The target is a Zn-ribbon-containing protein from Cytophagales: MSSSSYNNRRRNRTENTYTVGEALQDLLKTYHIKARFDEASLVASWERLMGAPIAKRTKKIYVRNKVLFVELSSAPLKHELNNSKSKVLEIISREYGSGLLDEVVFM

The starting antibody Fv, numbered sequentially along each chain: VH: QVELVQSGAEVKKPGESLKISCKGSGYTPFPYAIGWVRQAPGKGLEWMGEIFLADGKAEYSPSFQGQVTISADKSISTAYLQWSSLKASDTAMYYCARKDITKEVFDYWGQGTLVTVSS VL: DIALTQPASVSGSPGQSITISCTGTSSDVGLLDDISWYQQHPGKAPKLMIYEVSKRPSGVSNRFSGSKSGNTASLTISGLQAEDEADYYCSSFISSLSITVFGGGTKLTVL

Computed backbone of the complex, before any changes:
């Protein structure tokens, strides 16, 4: 009659073994967290990137699905910025790279 | 190429009105403002104010608020500095300068407009 | 009061390095976060030399450098040349007030 004190004094389990699939999921989570950090950083740096005149007329700003949404209080500014989207994206990309955003919308 | 061309020198008397111009070329309104900078004879540079071209709204130095009007006509790429009643102390060189609002710097300057106000 | 203070004049000999200071009032440390420097030859419009404290626009010699420490920004010109003789202005944008301030200017003489 054998008795084993397995696991009563040792909590050694193999439950922490990584598979290749689990390693890939950890890498993808890291890149997702970095993208969310960069989106938050972009929103926080809006005035520094775009200047005081634009920041003063910005009511709301957020990123969703790699699109930057900017609500403006000035119709002339909205019109001009919607005709200048590529320059806006260029200014942002100098700091955050071209992969952060696909589009910007002024509303 | 980027160029700012100002209107010619002016000789005026106290109490007269004046509107001077700054015509820009080679750039789009965003992200630029046009600033006006005064330099009295033998003196330093003074920022008077600026107009953000994308929305047509001006900002003024507290020292010049209510004393001048800054405006722009975007259709002809021209900014203006205007006095309703000149004083002898308005005698100075007046520069327009293009400001990149994302860097907060005056990267291109006009040649200057000399305004002389004397009796 | 928001002001940028510069010495009235500085001088140096060809080949030397010189430094022009720009000291802000102690009431607004952010005054020096966005310093630019302009060169003005007699009878000419100013020219941008340095922006964002230490950045050079395209076409400006690397003999011109900018730095800041504490409440003082500095423009340094190395290998001084006769054509560097001019007036130099520091400038700052104060975002909370939406105003720009110029320093009083410094006359650089090359001996």
């Amino acid at each position: 009659m054998s008795s084993s004190s397995y696991n009563n004094r040792r909590r050694n389990r193999t439950e922490n073994t990584y598979t290749v699939g689990e390693a890939l999921q950890d890498l993808l989570k890291t890149y997702h967290i970095k993208a969310r950090f960069d989106e938050a950083s972009l929103v926080a740096s809006w005035e520094r990137l775009m200047g005081a005149p634009i920041a003063k007329r910005t009511k709301k700003i957020y990123v969703r699905n790699k699109v930057l949404f900017v609500e403006l209080s000035s119709a002339p500014l909205k019109h001009e910025l919607n005709n200048s989207k590529s320059k806006v994206l260029e200014i942002i990309s100098r700091e955050y790279g071209s992969g952060l955003l696909d589009e910007v919308v002024f509303m | 190429q980027v160029e700012l061309v100002q209107s010619g020198a002016e000789v005026k008397k106290p109490g007269e009105s004046l509107k001077i111009s700054c015509k820009g070329s080679g750039y789009t309104p965003f992200p630029y403002a046009i600033g006006w900078v005064r330099q009295a004879p033998g003196k330093g540079l003074e920022w008077m104010g600026e107009i953000f071209l994308a929305d047509g709204k001006a900002e003024y130095s507290p020292s010049f608020q209510g004393q001048v009007t800054i405006s722009a006509d975007k259709s002809i790429s021209t900014a203006y500095l205007q006095w309703s009643s000149l004083k002898a102390s308005d005698t100075a060189m007046y520069y327009c300068a293009r400001k990149d609002i994302t860097k907060e710097v005056f990267d291109y300057w006009g040649q200057g407009t000399l305004v002389t106000v004397s009796s | 009061d928001i002001a940028l203070t510069q010495p009235a004049s500085v001088s140096g000999s060809p080949g030397q390095s010189i430094t022009i200071s720009c000291t802000g009032t102690s009431s607004d440390v952010g005054l020096l976060d966005d310093i630019s420097w302009y060169q003005q030859h007699p009878g000419k419009a100013p020219k941008l030399m340095i922006y964002e404290v230490s950045k050079r626009p395209s076409g400006v010699s690397n003999r011109f450098s900018g730095s800041k420490s504490g409440n003082t920004a500095s423009l340094t010109i190395s290998g001084l040349q006769a054509e560097d003789e001019a007036d130099y202005y520091c400038s700052s944008f104060i975002s909370s007030l939406s105003i720009t301030v110029f320093g009083g200017g410094t006359k650089l003489t090359v001996l």

Every structure and binding effect here is computed rather than measured.

## Step 1: H:Pro29 and H:Phe52

The H:Pro29→His/H:Phe52→Val variant is predicted to bind about as tightly as the starting design. That design stays the reference, meaning the best so far, on which each step builds. (H: and L: mark the binder's heavy and light chains; target residues have no prefix.)

In CDR-H1, the proline rests against Glu80, which histidine only grazes. In CDR-H2, the phenylalanine covers Pro53, Ile54 and Leu77, while valine reaches just Pro53. Hydrogen bonds from H:Thr28 and the H:Phe30 backbone to Lys87 also disappear. The contacts do not explain why these losses are tolerated.

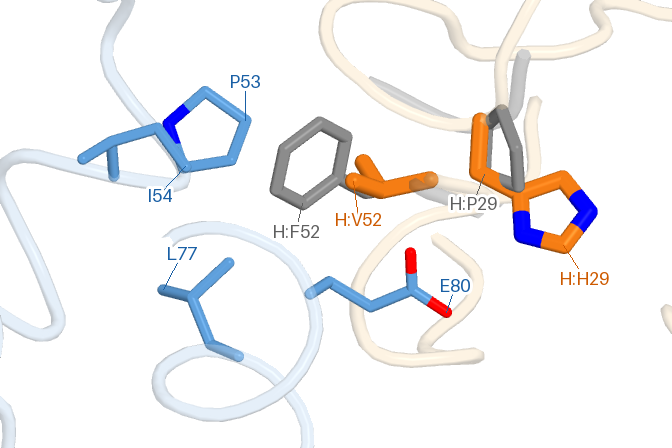
H:Pro29→His/H:Phe52→Val near Pro53, Ile54, Leu77 and Glu80, with old side chains gray, new ones orange and target residues blue. Each close-up shows one of several predicted models, with close polar atoms joined by dashes; the text counts only contacts that most of the models share.

## Step 2: H:Thr28 and L:Ser95

With H:Thr28→Val/L:Ser95→Thr, modelled binding is probably looser, and the reference stands.

H:Thr28 in CDR-H1 hydrogen-bonds to Lys87; valine has a similar shape but no hydroxyl. L:Ser95 in CDR-L3 brushes Glu47, and threonine adds a methyl there. The variant cannot be placed reliably on the target. Since step 1 loses the same hydrogen bond without penalty, that loss alone is a doubtful explanation.

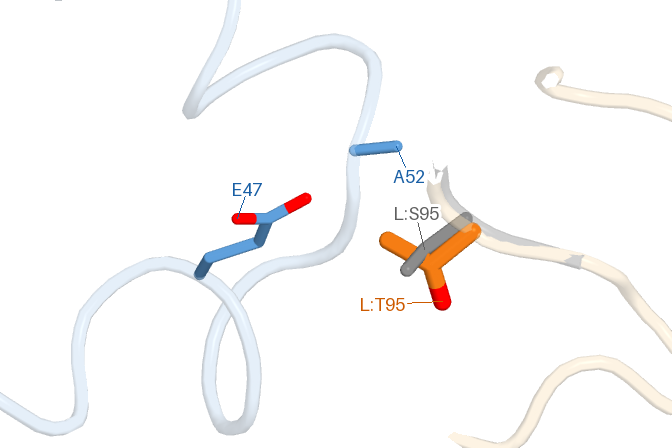
L:Ser95→Thr beside Glu47 and Ala52.

## Step 3: H:Phe30 and H:Phe52

H:Phe30→Tyr/H:Phe52→Tyr probably makes a worse binder, by prediction, and is set aside.

H:Phe30 in CDR-H1 sits in a largely hydrophobic patch that includes Met50, Ile54, Leu81, Val88 and Ile91. H:Phe52 also lies on nonpolar surface. Each tyrosine adds a hydroxyl that may be costly to bury, but no dependable pose emerges, and neither swap can be blamed separately.

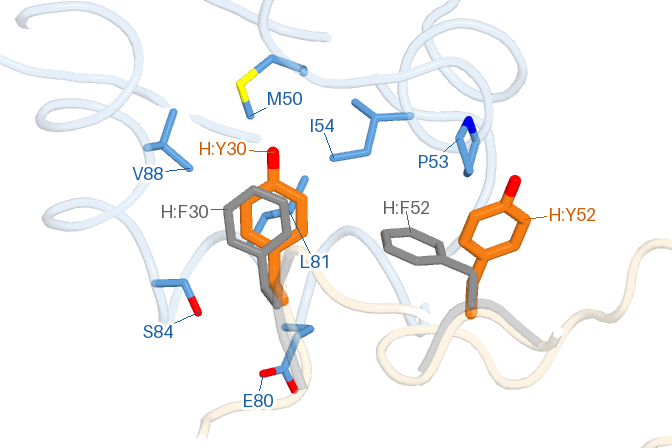
H:Phe30→Tyr/H:Phe52→Tyr laid onto the reference pose, near Met50, Pro53, Ile54 and Leu81.

## Step 4: H:Pro29 and H:Phe30

Introduced into the binder, H:Pro29→Asn/H:Phe30→Tyr leaves predicted affinity roughly conserved, so the reference is unchanged.

Asparagine, like histidine earlier, only skims Glu80. Tyrosine keeps most of the phenylalanine's neighbours, giving up Met50 and the backbone hydrogen bond to Lys87. The patch can apparently accommodate a hydroxyl, at least when the adjacent proline is also replaced.

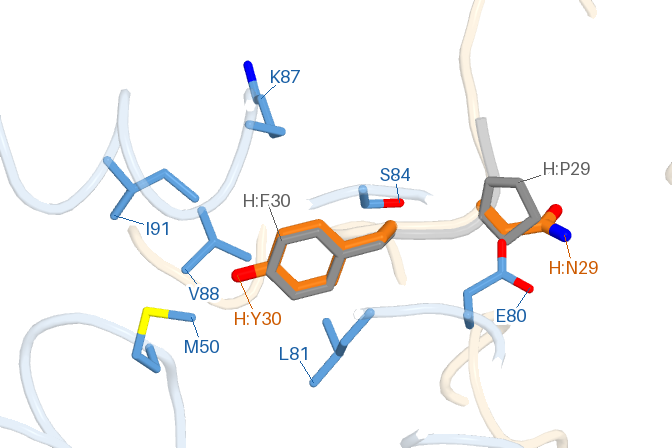
H:Pro29→Asn/H:Phe30→Tyr among Met50, Glu80, Leu81, Lys87 and Ile91.

## Step 5: H:Glu59 and H:Ile101

Swap in H:Glu59→Tyr/H:Ile101→Leu and the binder is predicted to end up weaker. Neither swap is kept.

H:Glu59 in CDR-H2 forms a salt bridge with Lys56, which neutral tyrosine cannot reproduce. H:Ile101 in CDR-H3 fits against Pro53 and Ile54; leucine is similarly hydrophobic but branches differently. Either charge or shape could matter, as the new contacts are uncertain.

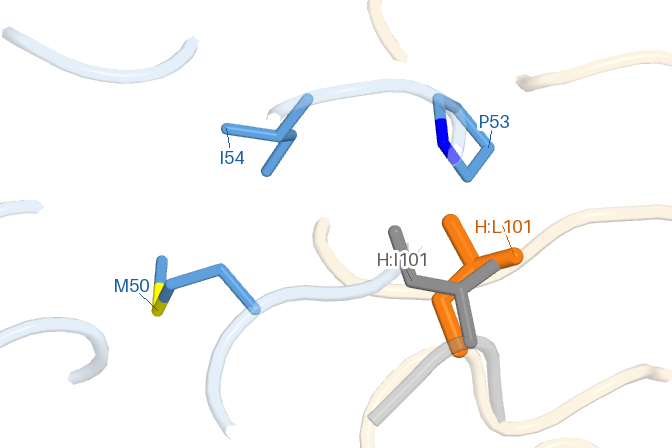
H:Ile101→Leu overlaid on the reference pose, with Met50, Pro53 and Ile54.

## Step 6: L:Ser95 and L:Ser98

Against the target, L:Ser95→Asn/L:Ser98→Arg is expected to perform worse than the reference and is dropped.

Both serines belong to CDR-L3, where L:Ser95 hardly reaches Glu47 and L:Ser98 hydrogen-bonds to Lys56. Arginine would bring bulk and positive charge toward Lys56 and Arg57. Repulsion is plausible, though there is no trustworthy pose to confirm it.

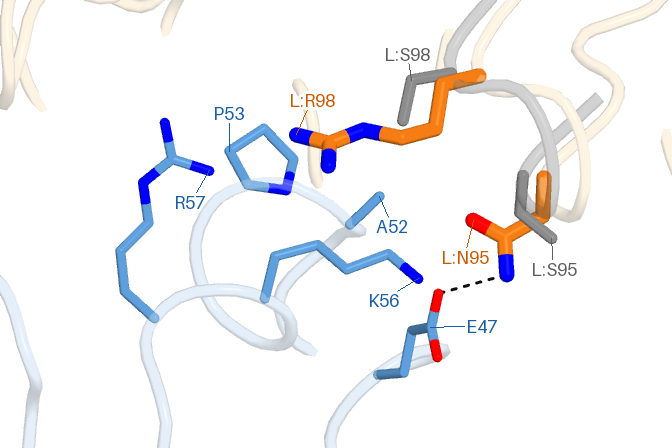
L:Ser95→Asn/L:Ser98→Arg near Glu47, Lys56 and Arg57.

## Step 7: H:Phe52 and H:Asp55

The H:Phe52→Tyr/H:Asp55→Leu variant may well bind less tightly than the reference, as modelled, and is not carried forward.

H:Asp55 in CDR-H2 makes a salt bridge with Arg57. Leucine removes the charge, while tyrosine again adds a polar group to the ring lying on Pro53, Ile54 and Leu77. Both could hurt, but the variant's placement is unresolved.

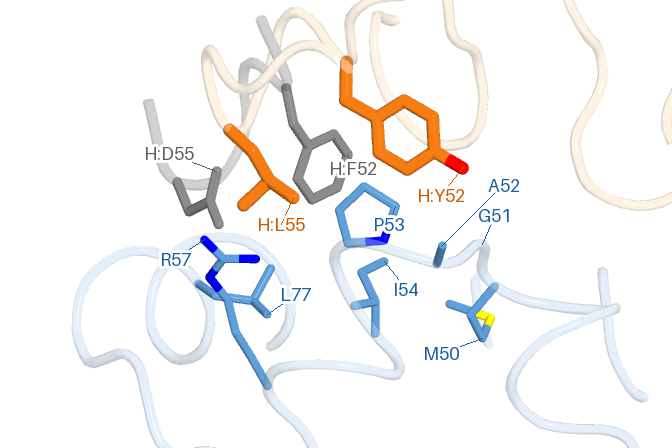
H:Phe52→Tyr/H:Asp55→Leu with Pro53, Ile54, Arg57 and Leu77.

## Step 8: H:Phe30 and H:Thr102

For H:Phe30→Leu/H:Thr102→Val, computed binding is probably looser, so the reference holds.

H:Thr102 in CDR-H3 touches Leu49, Met50 and Ile91, adjoining the patch under H:Phe30. Both replacements are nonpolar, yet no convincing complex results. Hydrophobicity alone seems insufficient, and leucine may fill the space less well than a flat ring.

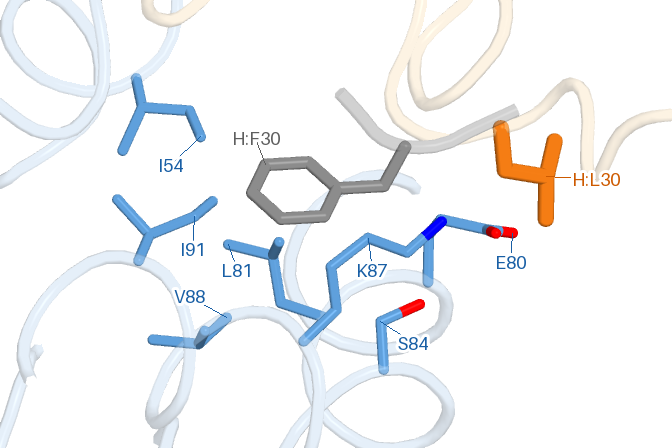
H:Phe30→Leu placed on the reference pose, among Ile54, Leu81, Val88 and Ile91.

## Step 9: H:Phe30 and H:Asp55

The prediction for H:Phe30→Tyr/H:Asp55→Glu is probably a worse binder, and the pair is discarded.

Glutamate retains the charge that pairs with Arg57, but its extra methylene may upset the salt bridge's geometry. Tyrosine is tolerated in step 4, though here it still follows H:Pro29. With no firm pose, the cause remains open.

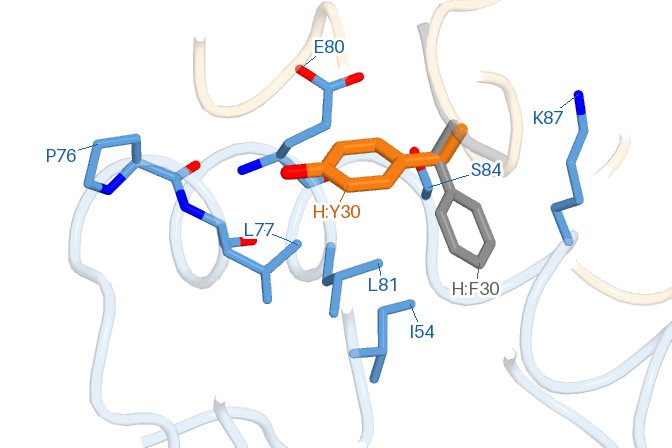
H:Phe30→Tyr superimposed on the reference pose, near Ile54, Leu77, Glu80 and Leu81.

## Step 10: H:Phe30 and H:Lys57

Introducing H:Phe30→Tyr/H:Lys57→Ser compromises predicted affinity, and the reference remains.

H:Lys57 in CDR-H2 lies against Arg57, positive beside positive. Serine should relieve that repulsion but offers less packing. The variant's contacts cannot be read reliably, so any benefit may be outweighed by lost packing or by the tyrosine.

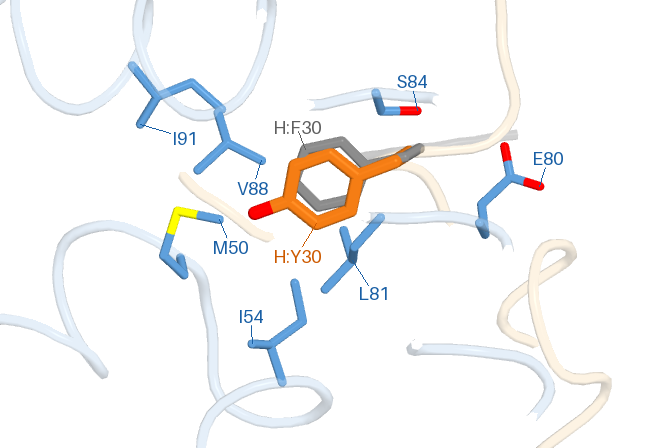
H:Phe30→Tyr laid onto the reference pose, beside Met50, Ile54, Leu81 and Ile91.

## Step 11: H:Ala54 and H:Lys57

Swap in H:Ala54→Val/H:Lys57→Glu and the binder ends up stronger in the prediction. This variant becomes the reference.

Both positions are in CDR-H2. Alanine meets only Glu80, whereas valine extends along that helix to Pro76 and Leu77. Glutamate keeps the contact with Arg57 and removes the like-charge pairing, although no salt bridge appears. Nearby, H:Phe30 gains Glu80 and H:Phe52 gains Arg57, while framework residue H:Lys74 loses its salt bridge to Glu80 and H:Thr102 leaves Ile91. Fuller packing and reduced repulsion may both contribute.

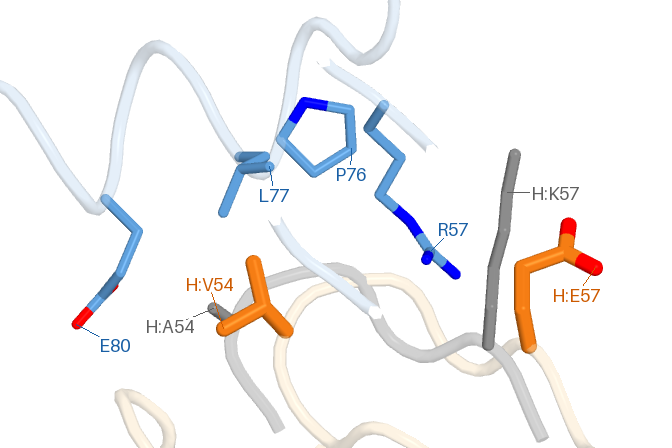
H:Ala54→Val/H:Lys57→Glu with Arg57, Pro76, Leu77 and Glu80.

## Step 12: H:Pro31 and H:Glu59

Against the target, H:Pro31→Tyr/H:Glu59→Tyr is predicted to perform far worse than the new reference and is rejected.

H:Pro31 only grazes Lys87, but its rigid ring may shape CDR-H1 next to H:Phe30. Tyrosine at H:59 again removes the charge facing Lys56. No reliable pose is available, though this swap's presence in step 5 as well suggests the salt bridge matters.

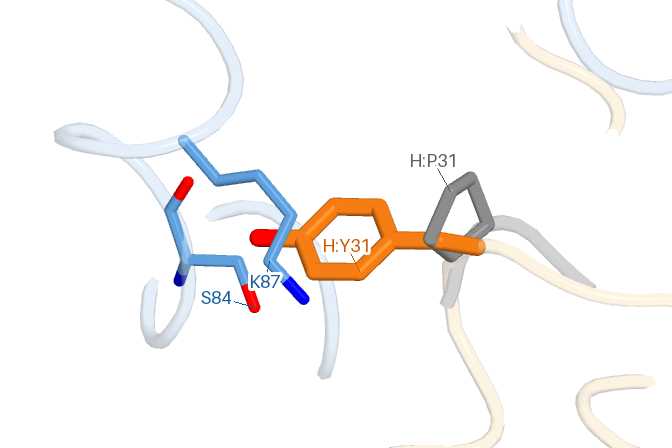
H:Pro31→Tyr overlaid on the reference pose, near Ser84 and Lys87.

## Step 13: H:Pro31 and H:Glu57

Taken together, H:Pro31→Ala/H:Glu57→Pro may well give far weaker predicted binding. The reference is retained.

These swaps remove a proline near Lys87 and insert one opposite Arg57. Proline restricts the backbone and lacks an amide hydrogen, so CDR-H1 may loosen while CDR-H2 distorts. This is inference, since the variant finds no well-defined binding position.

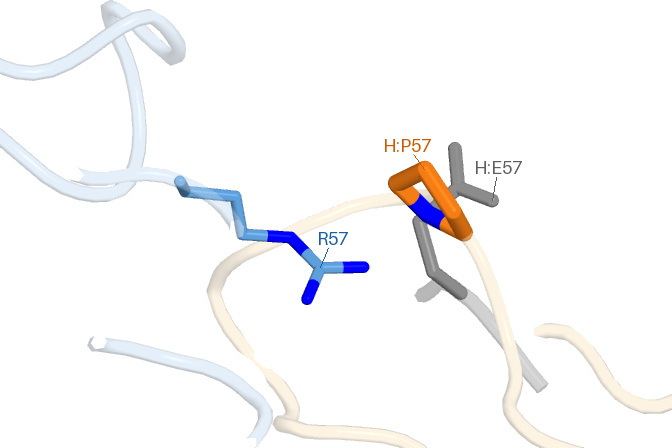
H:Glu57→Pro beside Arg57.

## Step 14: H:Phe30

With H:Phe30→Pro alone, modelled binding is probably far looser, and the swap is dropped.

In the reference, this residue contacts Met50, Ile54, Glu80, Leu81, Lys87 and Val88, and its backbone hydrogen-bonds to Lys87. Proline cannot span that surface and may bend the loop. The loss belongs to this swap, but without a credible pose we cannot separate missing packing from backbone strain.

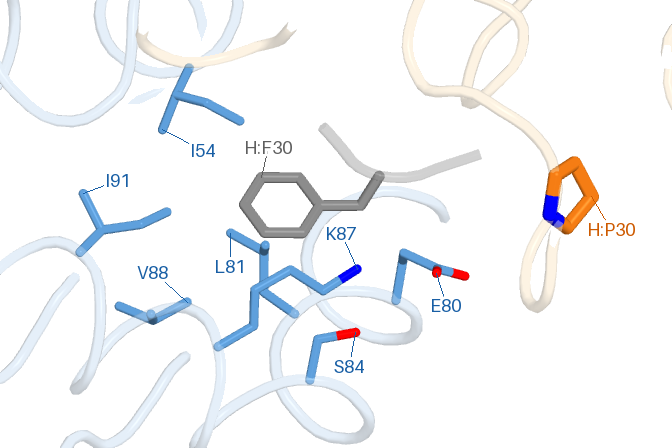
H:Phe30→Pro placed on the reference pose, among Ile54, Glu80, Leu81 and Lys87.

## Step 15: H:Thr102

H:Thr102→Arg probably makes a better binder, as computed, and the variant becomes the reference.

The threonine in CDR-H3 now touches only Met50. Arginine keeps that contact, reaches Ile91 and hydrogen-bonds to the Leu49 backbone. Its long nonpolar stem and polar tip seem to suit this site, despite the like charge of nearby Arg94.

The interface also adjusts. H:Asp55 gains a hydrogen bond to Ser74, and H:Glu104 to the Ala52 backbone, while H:Phe30 trades Met50 and Lys87 for Leu77. Some of the benefit may therefore be indirect.

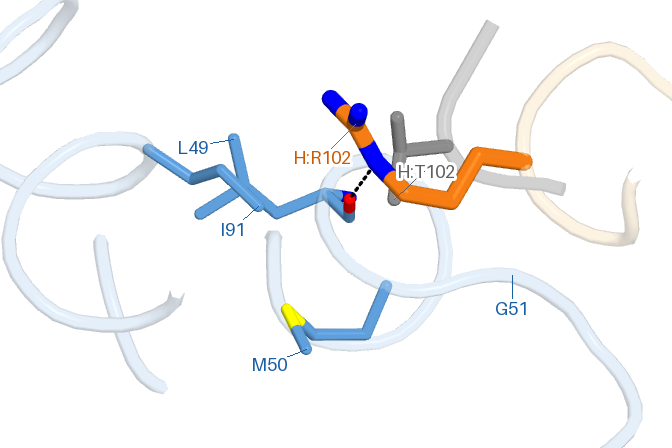
H:Thr102→Arg with Leu49, Met50, Gly51 and Ile91.

## Step 16: H:Ala33 and L:Asp34

Introduced into the binder, H:Ala33→Ser/L:Asp34→Ser improves predicted affinity, and both swaps join the reference.

Neither original residue contacts the target steadily. The new serine in CDR-H1 just brushes Pro53, and the one in CDR-L1 still has no lasting partner. Direct contacts do not explain the gain; an effect on loop conformation is possible.

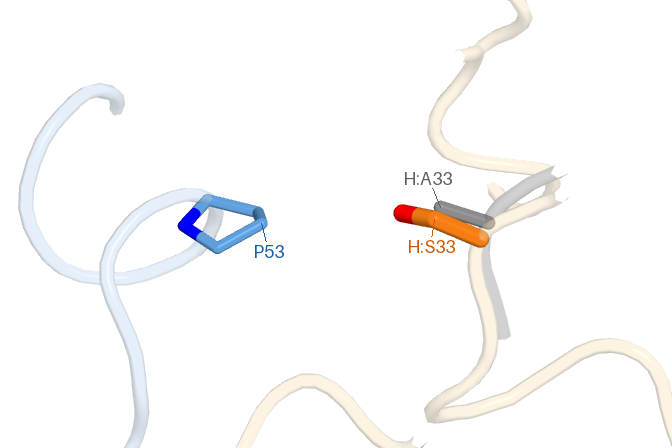
H:Ala33→Ser near Pro53.

## Step 17: H:Glu57 and H:Glu104

Swap in H:Glu57→Gly/H:Glu104→Asn and the binder is expected to end up stronger. The reference takes both swaps.

By now H:Glu57 only skims Arg57, and glycine does likewise. In CDR-H3, asparagine gives up the glutamate's hydrogen bond to the Ala52 backbone and gains no steady contact. The contacts again fail to account for the result. Glycine may ease a turn in CDR-H2, or shedding charges may reduce the cost of displacing water.

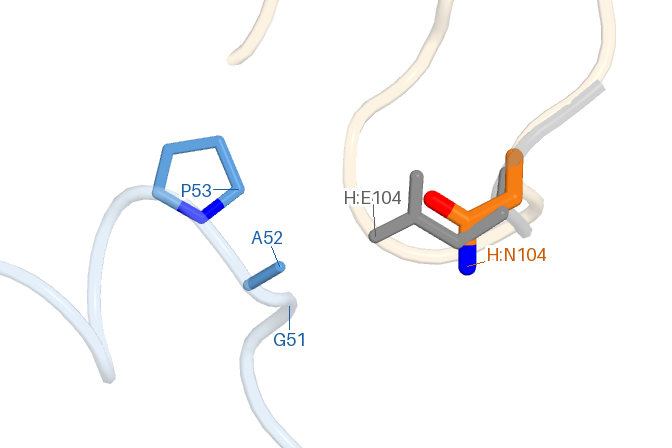
H:Glu104→Asn near Gly51, Ala52 and Pro53.

## Step 18: L:Ile35

Against the target, L:Ile35→Leu is predicted to perform on par with the reference and is not adopted.

Neither side chain at this CDR-L1 position has a persistent target contact. Exchanging similar hydrophobic residues outside the contact surface plausibly changes little.

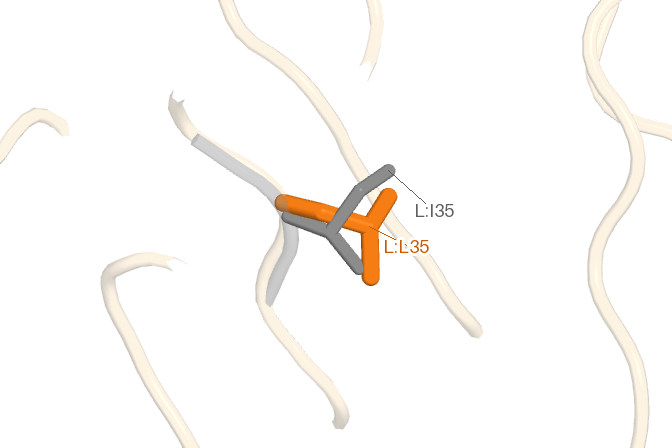
L:Ile35→Leu, with no target residue close enough to draw.

## The design and its target

The best design overall comes from step 17: VH: QVELVQSGAEVKKPGESLKISCKGSGYTPFPYSIGWVRQAPGKGLEWMGEIFLVDGGAEYSPSFQGQVTISADKSISTAYLQWSSLKASDTAMYYCARKDIRKNVFDYWGQGTLVTVSS VL: DIALTQPASVSGSPGQSITISCTGTSSDVGLLDSISWYQQHPGKAPKLMIYEVSKRPSGVSNRFSGSKSGNTASLTISGLQAEDEADYYCSSFISSLSITVFGGGTKLTVL

It carries H:Ala33→Ser/H:Ala54→Val/H:Lys57→Gly/H:Thr102→Arg/H:Glu104→Asn/L:Asp34→Ser. It is predicted to bind far better than the start, with a confidently modelled interface.

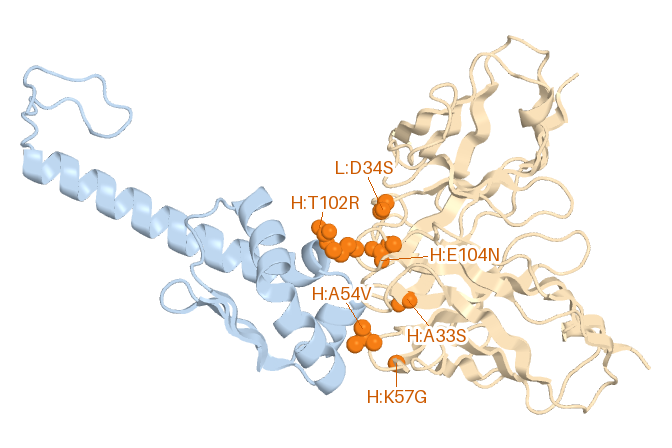
The whole final complex, with the target pale blue, the binder pale orange and side chains that differ from the start as orange spheres.

The predictions favor a hydrophobic centre, supplied mostly by the heavy chain, against the target's helices. An aromatic ring at H:30 covers Ile54, Leu77, Glu80 and Leu81, and a compact valine at H:54 meets Pro76, Leu77 and Glu80. H:Phe52 and H:Ile101 gather around Pro53, with L:Phe93 on Ala52.

Around that centre, they favor acidic side chains facing the target's basic ones: H:Asp55 with Arg57, and H:Glu59 with Lys56. At H:102 they favor arginine, long enough to lie along Met50 and Ile91 while bonding to the Leu49 backbone. This is the only gain isolated to a single swap. Glycine at H:57, asparagine at H:104 and serines at H:33 and L:34 are supported, like the valine, only in pairs.

The predictions argue most directly against proline at H:30. Paired swaps also counsel against replacing H:Pro31, H:Asp55 or H:Glu59, and against leucine at H:30, tyrosine at H:52, proline at H:57 or arginine at L:98. Variants with tyrosine at H:30 are at best neutral, so phenylalanine remains the favored ring there.